# Antibody substitutions against a YdhG-like protein

A glutamine sits between two leucines on a helix, a polar side chain with greasy neighbours. It belongs to our target, a YdhG-like domain-containing protein from Bacteroidota, and the binder is an antibody Fv. Every structure and binding effect here is a computer prediction, with nothing measured.

Target sequence: MEDELSPLDAYFAARPEPERSCLHFLRRLILQLDPAMTEAWKYRMPFYYLHGKMFCYLRHHRQYRQPYIGIMEGRRLSHPLLLAEGRARVRILLVDPHQDLDAGTISSILLEARRFYPN

Starting antibody: VH: QVQLVQSGAEVKKPGSSVKVSCKASGYTSNFYVINWVRQAPGQGLEYLGIIWPETGVTNYNEKFKGRVTITADKSTSTAYMELSSLRSEDTAVYYCARKEFGVSFRSEPKEVWGQGTMVTVSS VL: DVVMTQSPLSLPVTLGQPASISCRSSQSLLYSESLIERYWFQQRPGQSPRRLIYQISKRSSGVPDRFSGSGSGTDFTLKISRVEAEDVGVYYCMQEMRWLITFGQGTKLEIK

Computed backbone of the complex, before any changes:
Amino acid sequence: MEDELSPLDAYFAARPEPERSCLHFLRRLILQLDPAMTEAWKYRMPFYYLHGKMFCYLRHHRQYRQPYIGIMEGRRLSHPLLLAEGRARVRILLVDPHQDLDAGTISSILLEARRFYPN
Amino acid sequence: QVQLVQSGAEVKKPGSSVKVSCKASGYTSNFYVINWVRQAPGQGLEYLGIIWPETGVTNYNEKFKGRVTITADKSTSTAYMELSSLRSEDTAVYYCARKEFGVSFRSEPKEVWGQGTMVTVSS
Amino acid sequence: DVVMTQSPLSLPVTLGQPASISCRSSQSLLYSESLIERYWFQQRPGQSPRRLIYQISKRSSGVPDRFSGSGSGTDFTLKISRVEAEDVGVYYCMQEMRWLITFGQGTKLEIK
């Protein structure tokens, strides 16, 4: 079978534009934060690990119909764009694929979260 | 908009080291990487390594790991590539290139190359 | 290690005629294509490289529309619909993944 995709790669290929390009961008942005960042297919979604600990994940928000980044140590952050939605620890960052999102803002939030994951 | 200016040509003896600088001028963002690439006379492009100056995170082509060190000084908007234990086959033009992440995923990421620095290694 | 193989390595073309340069990545089919960025660069004689195409098929600002990129899987192609004298130079494909950059060998385009 030529070009069979793993479940992880199928996840990133499955969405229509502009969401597919948005997910591609987020995937690359997360993996560029640190060469030690790893990606796994877990709980039927992309998960990202830094130094053996869960760092963040990508998921689709059913109500907003947008991708979001779930930040595992998110409660340790105090950014106005982060939502709890009843979560005790995780905070989510919604990404609207139909808008010009400030990549600098996303990167700054993730870099701050990275500080909780010392080598 | 953004320009990269590299340090001047150098002539080095085998066994020595060279440090090439790459200074950015013009408006810049914090979300960019600096790639280092070389080209031996009559040959193709060869990747050496990369740095993200905001974090100091680097990655190197395995062929050069142990001989190449890439650093950056944000206060002067300057990146450096140092290659040690020089050999005649290290004679090449060394380029830096700046690539930004862009402001949004819909925007074209800007990419700018320096003018190149000739490094000649001869006895 | 990823190897990028260009074909042809030498490309003499008549002015006004089309040109096509192909590139193949040695990367395993089990590896994720969504993590890979693919580019075409032009290097005119005596100049620094210039990005022509990013993300397989998007033209960089200032690149004439006679240049186009396409590809799928491990194969991607640069096409020039009508070669002009200013197109003389060496063309490189490049692949970027997870901070690893690999260039093809280069294709020397010249007017015959």
């Amino acid at each position: 079978m030529e070009d069979e995709l793993s479940p992880l790669d199928a996840y990133f290929a499955a969405r229509p534009e502009p969401e597919r390009s948005c997910l591609h961008f987020l995937r690359r942005l997360i993996l560029q934060l640190d060469p030690a960042m790893t990606e796994a297919w877990k709980y039927r979604m992309p998960f990202y690990y830094l130094h053996g600990k869960m760092f963040c994940y990508l998921r689709h928000h059913r109500q907003y119909r947008q991708p979001y980044i779930g930040i595992m140590e998110g409660r340790r952050l105090s950014h106005p764009l982060l939502l709890a939605e009843g979560r005790a620890r995780v905070r989510i960052l919604l990404v609207d694929p139909h808008q010009d999102l400030d990549a600098g803002t996303i990167s700054s939030i993730l870099l701050e979260a990275r500080r909780f994951y010392p080598n | 908009q953004v320009q990269l200016v590299q340090s001047g040509a150098e002539v080095k003896k085998p066994g020595s080291s060279v440090k090439v600088s790459c200074k950015a001028s013009g408006y810049t963002s914090n979300f960019y990487v600096i790639n280092w690439v070389r080209q031996a006379p009559g040959q193709g492009l060869e990747y050496l390594g990369i740095i993200w100056p905001e974090t100091g995170v680097t990655n190197y082509n395995e062929k050069f790991k142990g001989r190449v060190t890439i650093t950056a000084d944000k206060s002067t908007s300057t990146a450096y590539m140092e290659l040690s234990s020089l050999r005649s086959e290290d004679t090449a033009v060394y380029y830096c290139a700046r690539k930004e992440f862009g402001v949004s995923f819909r925007s074209e990421p800007k990419e700018v190359w320096g003018q190149g620095t000739m490094v000649t290694v001869s006895s | 290690d990823v190897v990028m193989t260009q074909s042809p390595l030498s490309l003499p073309v008549t002015l006004g005629q089309p040109a096509s340069i192909s590139c193949r990545s040695s990367q395993s089919l089990l590896y994720s294509e969504s993590l890979i960025e693919r580019y075409w660069f032009q290097q005119r004689p005596g100049q620094s490289p210039r990005r022509l195409i990013y993300q397989i098929s998007k033209r960089s600002s200032g690149v004439p529309d006679r240049f186009s990129g396409s590809g799928s899987g491990t194969d991607f192609t640069l096409k020039i619909s009508r070669v002009e004298a200013e197109d003389v130079g060496v063309y490189y494909c490049m692949q970027e993944m997870r901070w690893l950059i690999t260039f093809g060998q280069g294709t020397k385009l010249e007017i015959k």

Numbering runs sequentially along each chain and follows no antibody scheme. Antibody residues are marked heavy or light, and all others are the target's. Each design is made from and compared with the best so far, the parent sequence.

## Design 1

Q: Heavy Phe101 grazes Gln32, while light Arg98 rests on Leu31 and hydrogen-bonds to the backbone of Pro35 and Met37. What happens on changing heavy phenylalanine 101 to tyrosine and light arginine 98 to serine?

A: Predicted binding is reduced, so the parent sequence stays. The tyrosine packs against Gln32, but the serine makes neither backbone bond. Its short reach may be the cost, though the substitutions are not separated.

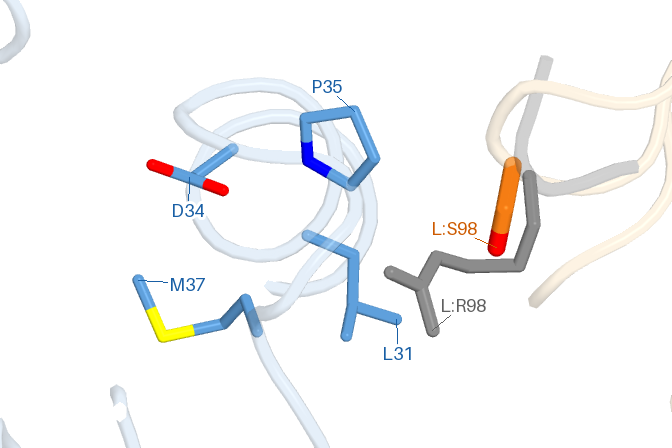
Light arginine 98 to serine, with the old side chain gray, the new one orange, and target Leu31, Asp34, Pro35 and Met37 blue. Dashes in these pictures mark polar contacts in a single prediction; the text goes by what most predictions agree on, which may be fewer bonds.

## Design 2

Q: Light Glu96 just brushes Gln32, and light Met97 has no lasting target contact. What about light glutamate 96 to glutamine with light methionine 97 to tyrosine?

A: The modelled interaction gets stronger, and both substitutions carry forward. Neither residue gains a contact, so the effect may be indirect. Elsewhere, light Leu35 meets Arg28, light Trp99 meets Asp34, and heavy Arg106 bonds to the Gln99 backbone.

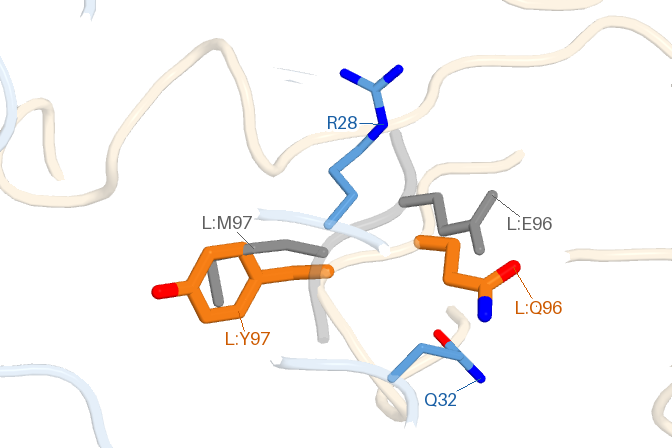
Light glutamate 96 to glutamine and light methionine 97 to tyrosine, with Arg28 and Gln32.

## Design 3

Q: Heavy Trp52 lies against Leu33 and Leu111. Heavy Arg106 touches Asp100 and bonds to the backbone of Pro97 and Gln99. How does heavy tryptophan 52 to tyrosine fare with heavy arginine 106 to lysine?

A: Predicted binding is essentially unchanged, and neither is kept. Tyrosine retains Leu111, while lysine keeps Asp100 and bonds to the His98 backbone. Similar chemistry probably lets each stand in.

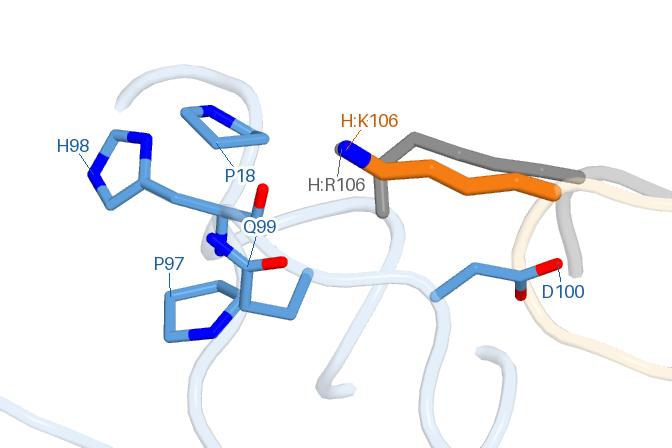
Heavy arginine 106 to lysine, beside Pro97, His98, Gln99 and Asp100.

## Design 4

Q: Heavy Gly102 skims Leu29, Ala103, Gly104 and Ser107. Light Trp99 covers Gln32, Asp34 and Pro35 and bonds to the Gln32 backbone. What follows from heavy glycine 102 to tyrosine and light tryptophan 99 to aspartate?

A: The pair is predicted to diminish binding and is dropped. Tyrosine only grazes Ala103, and aspartate scarcely reaches Pro35. Losing a broad ring and placing an acid near Asp34 may hurt, but the tyrosine could share the blame.

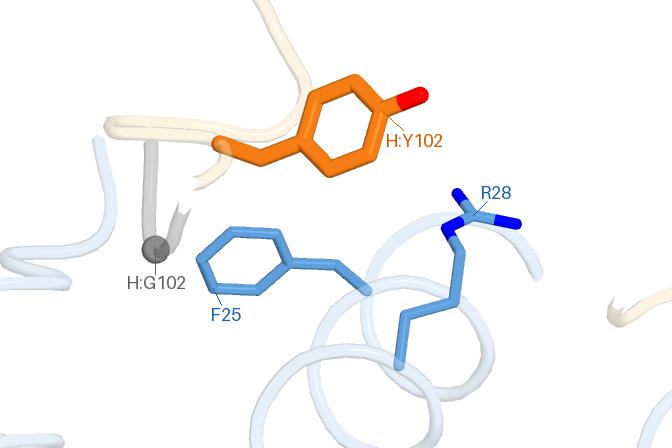
Heavy glycine 102 to tyrosine, with Phe25 and Arg28, the old binder overlaid on the new pose.

## Design 5

Q: Heavy Phe105 contacts Ser21, Cys22, Phe25 and Leu101, and light Ser32 hydrogen-bonds to Asp9 and Arg27. What if we change heavy phenylalanine 105 to leucine and light serine 32 to threonine?

A: The modelled interaction holds steady, and the parent sequence stays. Leucine keeps Phe25 and Leu101, while threonine loses both bonds. New hydrogen bonds from the heavy loop to Asp100 may compensate.

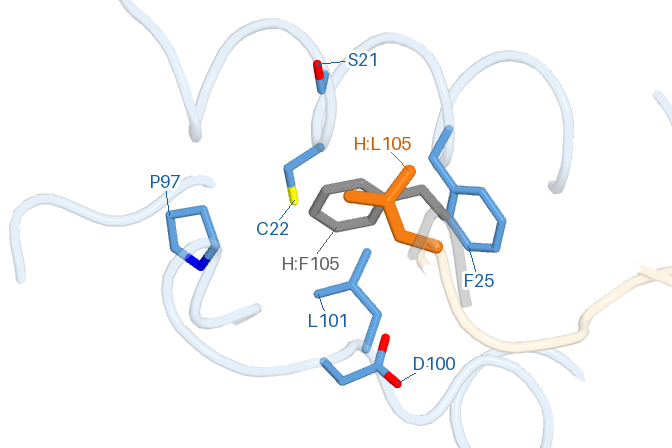
Heavy phenylalanine 105 to leucine, near Ser21, Cys22, Phe25 and Leu101.

## Design 6

Q: Heavy Phe105 has those same partners, and light Arg98 bonds to the backbone of Leu31, Asp34 and Met37. What do you expect from heavy phenylalanine 105 to proline with light arginine 98 to lysine?

A: The modelled interaction gets weaker, and both are discarded. Proline still meets Phe25 and Leu101. Lysine touches Leu31 without the backbone bonds, suggesting that charge alone cannot replace arginine's branched set of donors. Proline's rigidity may also contribute.

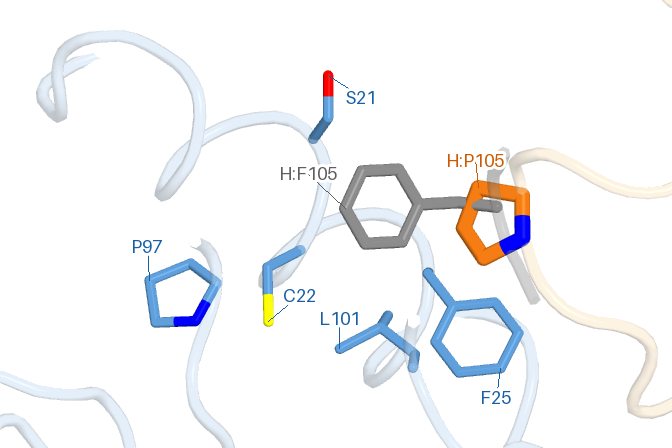
Heavy phenylalanine 105 to proline, near Ser21, Cys22, Phe25 and Leu101.

## Design 7

Q: Heavy Phe31 lies along Gly104, Ser107 and Ser108, while light Trp99 spans Gln32, Asp34 and Pro35. How about heavy phenylalanine 31 to glutamine and light tryptophan 99 to isoleucine?

A: Predicted binding is about the same, so neither is adopted. Glutamine contacts Ser107 and Leu111, and isoleucine keeps only Pro35. New bonds from heavy Trp52 to the backbone of Gln32 and Leu33 may offset the losses.

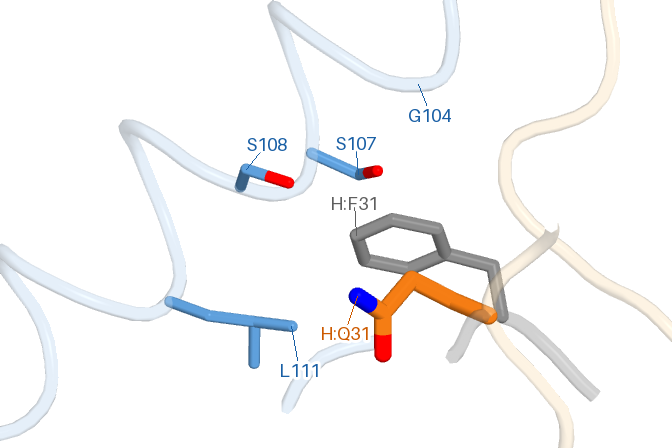
Heavy phenylalanine 31 to glutamine, with Gly104, Ser107, Ser108 and Leu111.

## Design 8

Q: Heavy Trp52 presses against Leu33 and Leu111. What does heavy tryptophan 52 to leucine do alone?

A: It is predicted to boost binding and joins the parent sequence. Leucine hardly reaches either partner, while heavy Val57 gains contact with Asp34. Less bulk may let the loop settle, though the contacts do not clearly explain the gain.

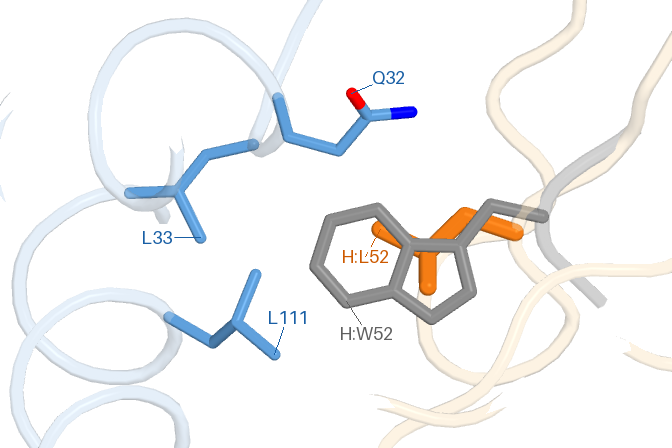
Heavy tryptophan 52 to leucine, beside Gln32, Leu33 and Leu111.

## Design 9

Q: Heavy Val57 sits on Asp34 and Pro35, and heavy Ser104 on Leu101. What comes of heavy valine 57 to asparagine plus heavy serine 104 to threonine?

A: No real change is predicted, and the parent sequence stands. Asparagine keeps Pro35 and hydrogen-bonds to Asp34, while threonine shifts to Asp100. These compact replacements seem to trade comparable contacts.

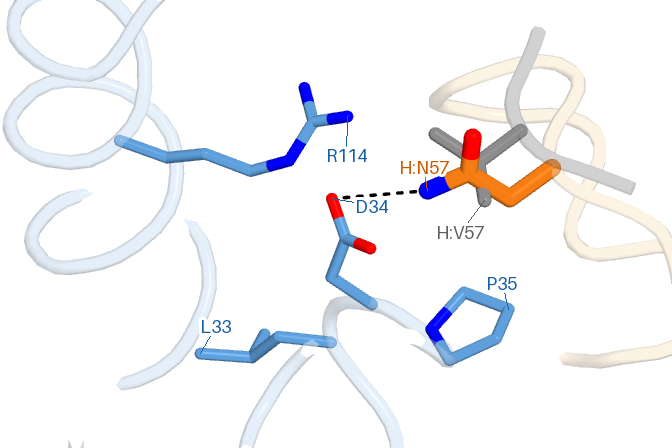
Heavy valine 57 to asparagine, near Asp34 and Pro35.

## Design 10

Q: Heavy Phe105 touches Ser21, Cys22, Phe25, Pro97 and Leu101, and heavy Arg106 bonds to the backbone of Pro97 and Gln99. Where do heavy phenylalanine 105 to tryptophan and heavy arginine 106 to serine lead?

A: They leave predicted binding roughly unchanged and are not retained. Tryptophan adds Val95, Asp96 and a Pro97 backbone bond but loses Leu101. Serine exchanges arginine's bonds for one to Asp100. Gains and losses apparently cancel.

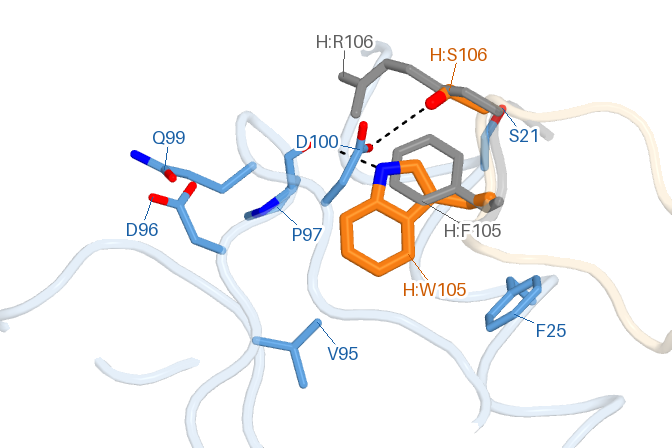
Heavy phenylalanine 105 to tryptophan and heavy arginine 106 to serine, with Phe25, Pro97 and Asp100.

## Design 11

Q: Heavy Gly102 now brushes only Ala103, and heavy Phe105 still occupies the patch around Phe25. What happens with heavy glycine 102 to phenylalanine and heavy phenylalanine 105 to arginine?

A: Predicted binding is improved, and both enter the parent sequence. The new ring packs against Gln32, Leu33 and Ser107, the arginine keeps Ser21 and Phe25, and light Glu37 gains a bond to Gln32. Filling space between the target's helices plausibly helps, but neither substitution is tested alone.

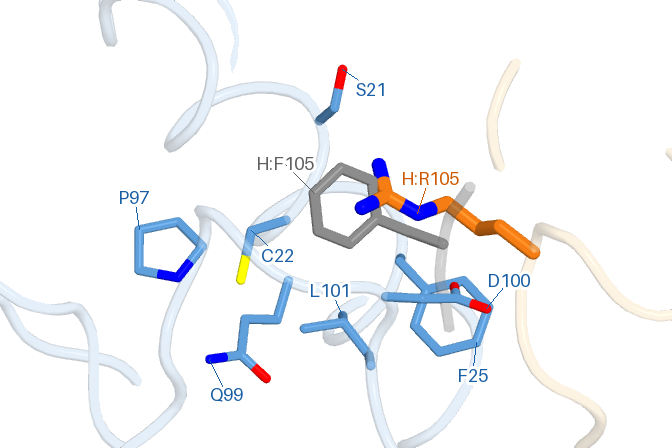
Heavy phenylalanine 105 to arginine, with Ser21, Phe25, Pro97 and Asp100.

## Design 12

Q: Heavy Leu52 grazes Leu33, and light Ser34 touches and hydrogen-bonds to His24. What of heavy leucine 52 to phenylalanine with light serine 34 to threonine?

A: The modelled interaction is about as strong as before, and neither carries forward. Phenylalanine reaches Leu111. Threonine keeps His24, probably because the hydroxyl survives, and its backbone bonds to Arg28. The extra contacts bring no evident benefit.

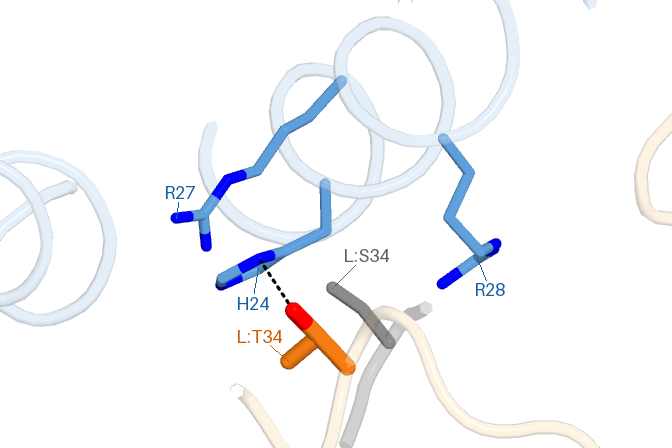
Light serine 34 to threonine, beside His24, Arg27 and Arg28.

## Design 13

Q: Heavy Phe102 nestles among Gln32, Leu33 and Ser107. What does one added hydroxyl do, in heavy phenylalanine 102 to tyrosine?

A: Predicted binding is reduced, so phenylalanine stays. Tyrosine keeps those partners and bonds to the Leu29 backbone, but light Glu37 loses its bond to Gln32. Stripping water from the hydroxyl may cost more than the new bond repays.

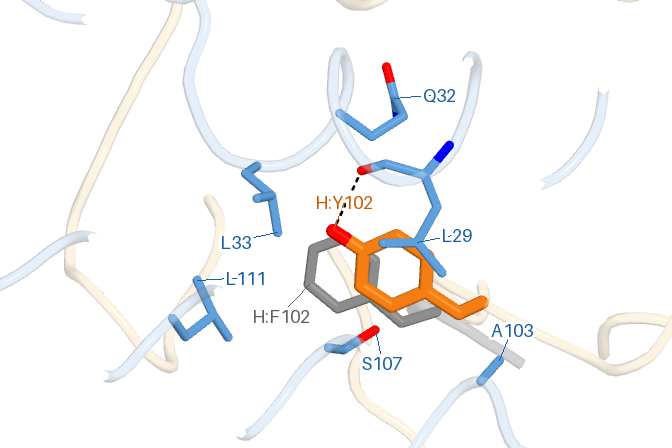
Heavy phenylalanine 102 to tyrosine, among Leu29, Gln32, Leu33 and Ser107.

## Design 14

Q: Heavy Arg106 leans on Asp100, while light Trp99 covers Gln32 and Pro35 and bonds to the Gln32 backbone. How do heavy arginine 106 to serine and light tryptophan 99 to methionine fare?

A: The modelled interaction weakens, and the parent sequence remains. Serine hydrogen-bonds to Asp100, and methionine keeps only Pro35. Losing the hold on Gln32 is a plausible cause, although design 7 tolerates that loss, perhaps because heavy Trp52 supplies a replacement bond there.

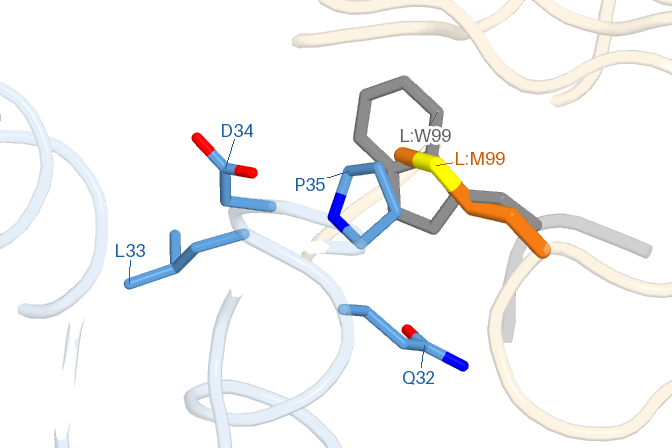
Light tryptophan 99 to methionine, near Gln32 and Pro35.

## Design 15

Q: Heavy Arg105 contacts Ser21 and Phe25, and light Tyr31 has no regular target partner. What about heavy arginine 105 to glutamine with light tyrosine 31 to proline?

A: Predicted binding is effectively unchanged, and neither is kept. Glutamine still meets Phe25, and proline makes no lasting contact. A positive charge at heavy 105 therefore seems dispensable.

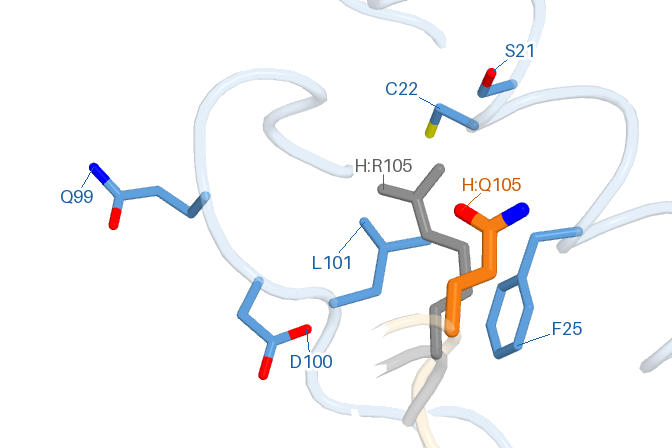
Heavy arginine 105 to glutamine, beside Ser21 and Phe25.

## Design 16

Q: Heavy Phe31 now lies across Ser107, Ser108 and Leu111. What results from heavy phenylalanine 31 to leucine?

A: This substitution is predicted to diminish binding and is set aside. Leucine only skims Ser107 and Leu111. It probably lacks the reach along this helix that the ring, or the glutamine of design 7, provides.

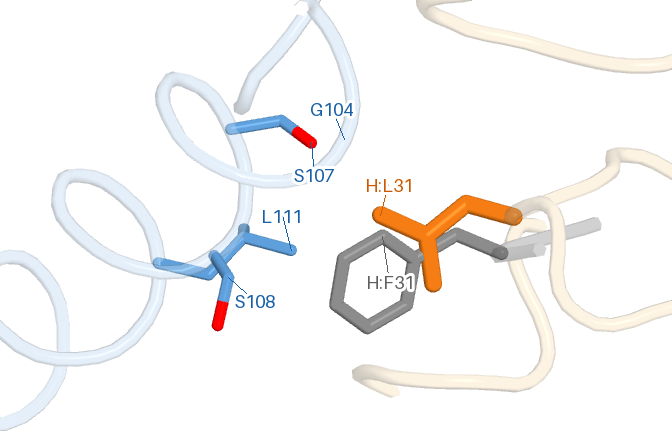
Heavy phenylalanine 31 to leucine, with Ser107, Ser108 and Leu111.

## Design 17

Q: Heavy Val57 rests against Asp34 and Pro35. What do you expect from heavy valine 57 to tyrosine?

A: The modelled interaction gets much weaker, and valine stays. Tyrosine keeps both partners and hydrogen-bonds to Asp34 and Arg114. However, heavy Thr55 loses Arg114, heavy Phe31 loses Ser108, and light Trp99 loses its Gln32 backbone bond. The larger ring may push its neighbours out of place.

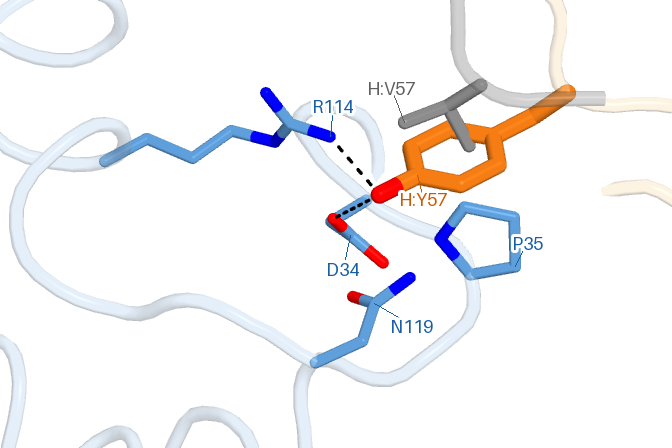
Heavy valine 57 to tyrosine, near Asp34, Pro35 and Arg114.

## What the predictions favor

Design 11 is the best overall, with predicted binding greatly improved over the start and a confidently modelled interface. It carries light Gln96 and Tyr97 together with heavy Leu52, Phe102 and Arg105.

Final antibody: VH: QVQLVQSGAEVKKPGSSVKVSCKASGYTSNFYVINWVRQAPGQGLEYLGIILPETGVTNYNEKFKGRVTITADKSTSTAYMELSSLRSEDTAVYYCARKEFFVSRRSEPKEVWGQGTMVTVSS VL: DVVMTQSPLSLPVTLGQPASISCRSSQSLLYSESLIERYWFQQRPGQSPRRLIYQISKRSSGVPDRFSGSGSGTDFTLKISRVEAEDVGVYYCMQQYRWLITFGQGTKLEIK

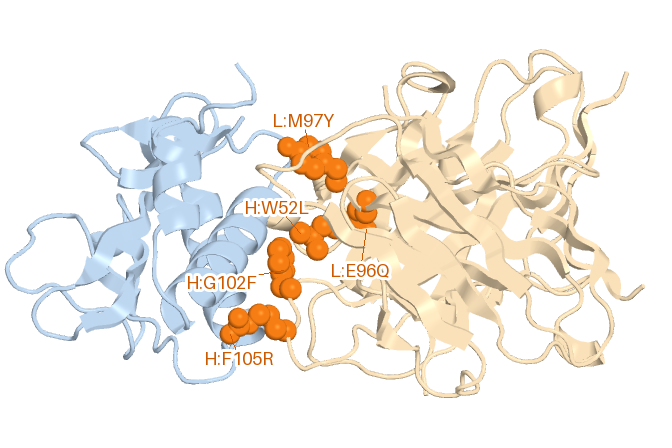
The final complex, with the target pale blue, the binder pale orange, and side chains that differ from the start as orange spheres.

The predictions favor a binder that surrounds Gln32 with rings, here heavy Phe101, heavy Phe102 and light Trp99. They also favor arginine at light 98 to bond with the backbone of Leu31, Asp34 and Met37, and a side chain at heavy 31 that reaches Ser107 and Leu111. Salt bridges from light Glu37 to Arg28 and heavy Glu54 to Arg115 complete the model, though no substitution tests them.

Heavy 57 suits a compact residue, and leucine outperforms tryptophan at heavy 52. Heavy 105 accepts varied side chains that touch Phe25, at least in paired substitutions.

The clearest things to avoid are tyrosine at heavy 57 or 102 and leucine at heavy 31. Paired results also caution against serine or lysine at light 98 and aspartate or methionine at light 99. On this target, preserving the fit around Gln32 appears to count for more in the predictions than adding hydrogen bonds.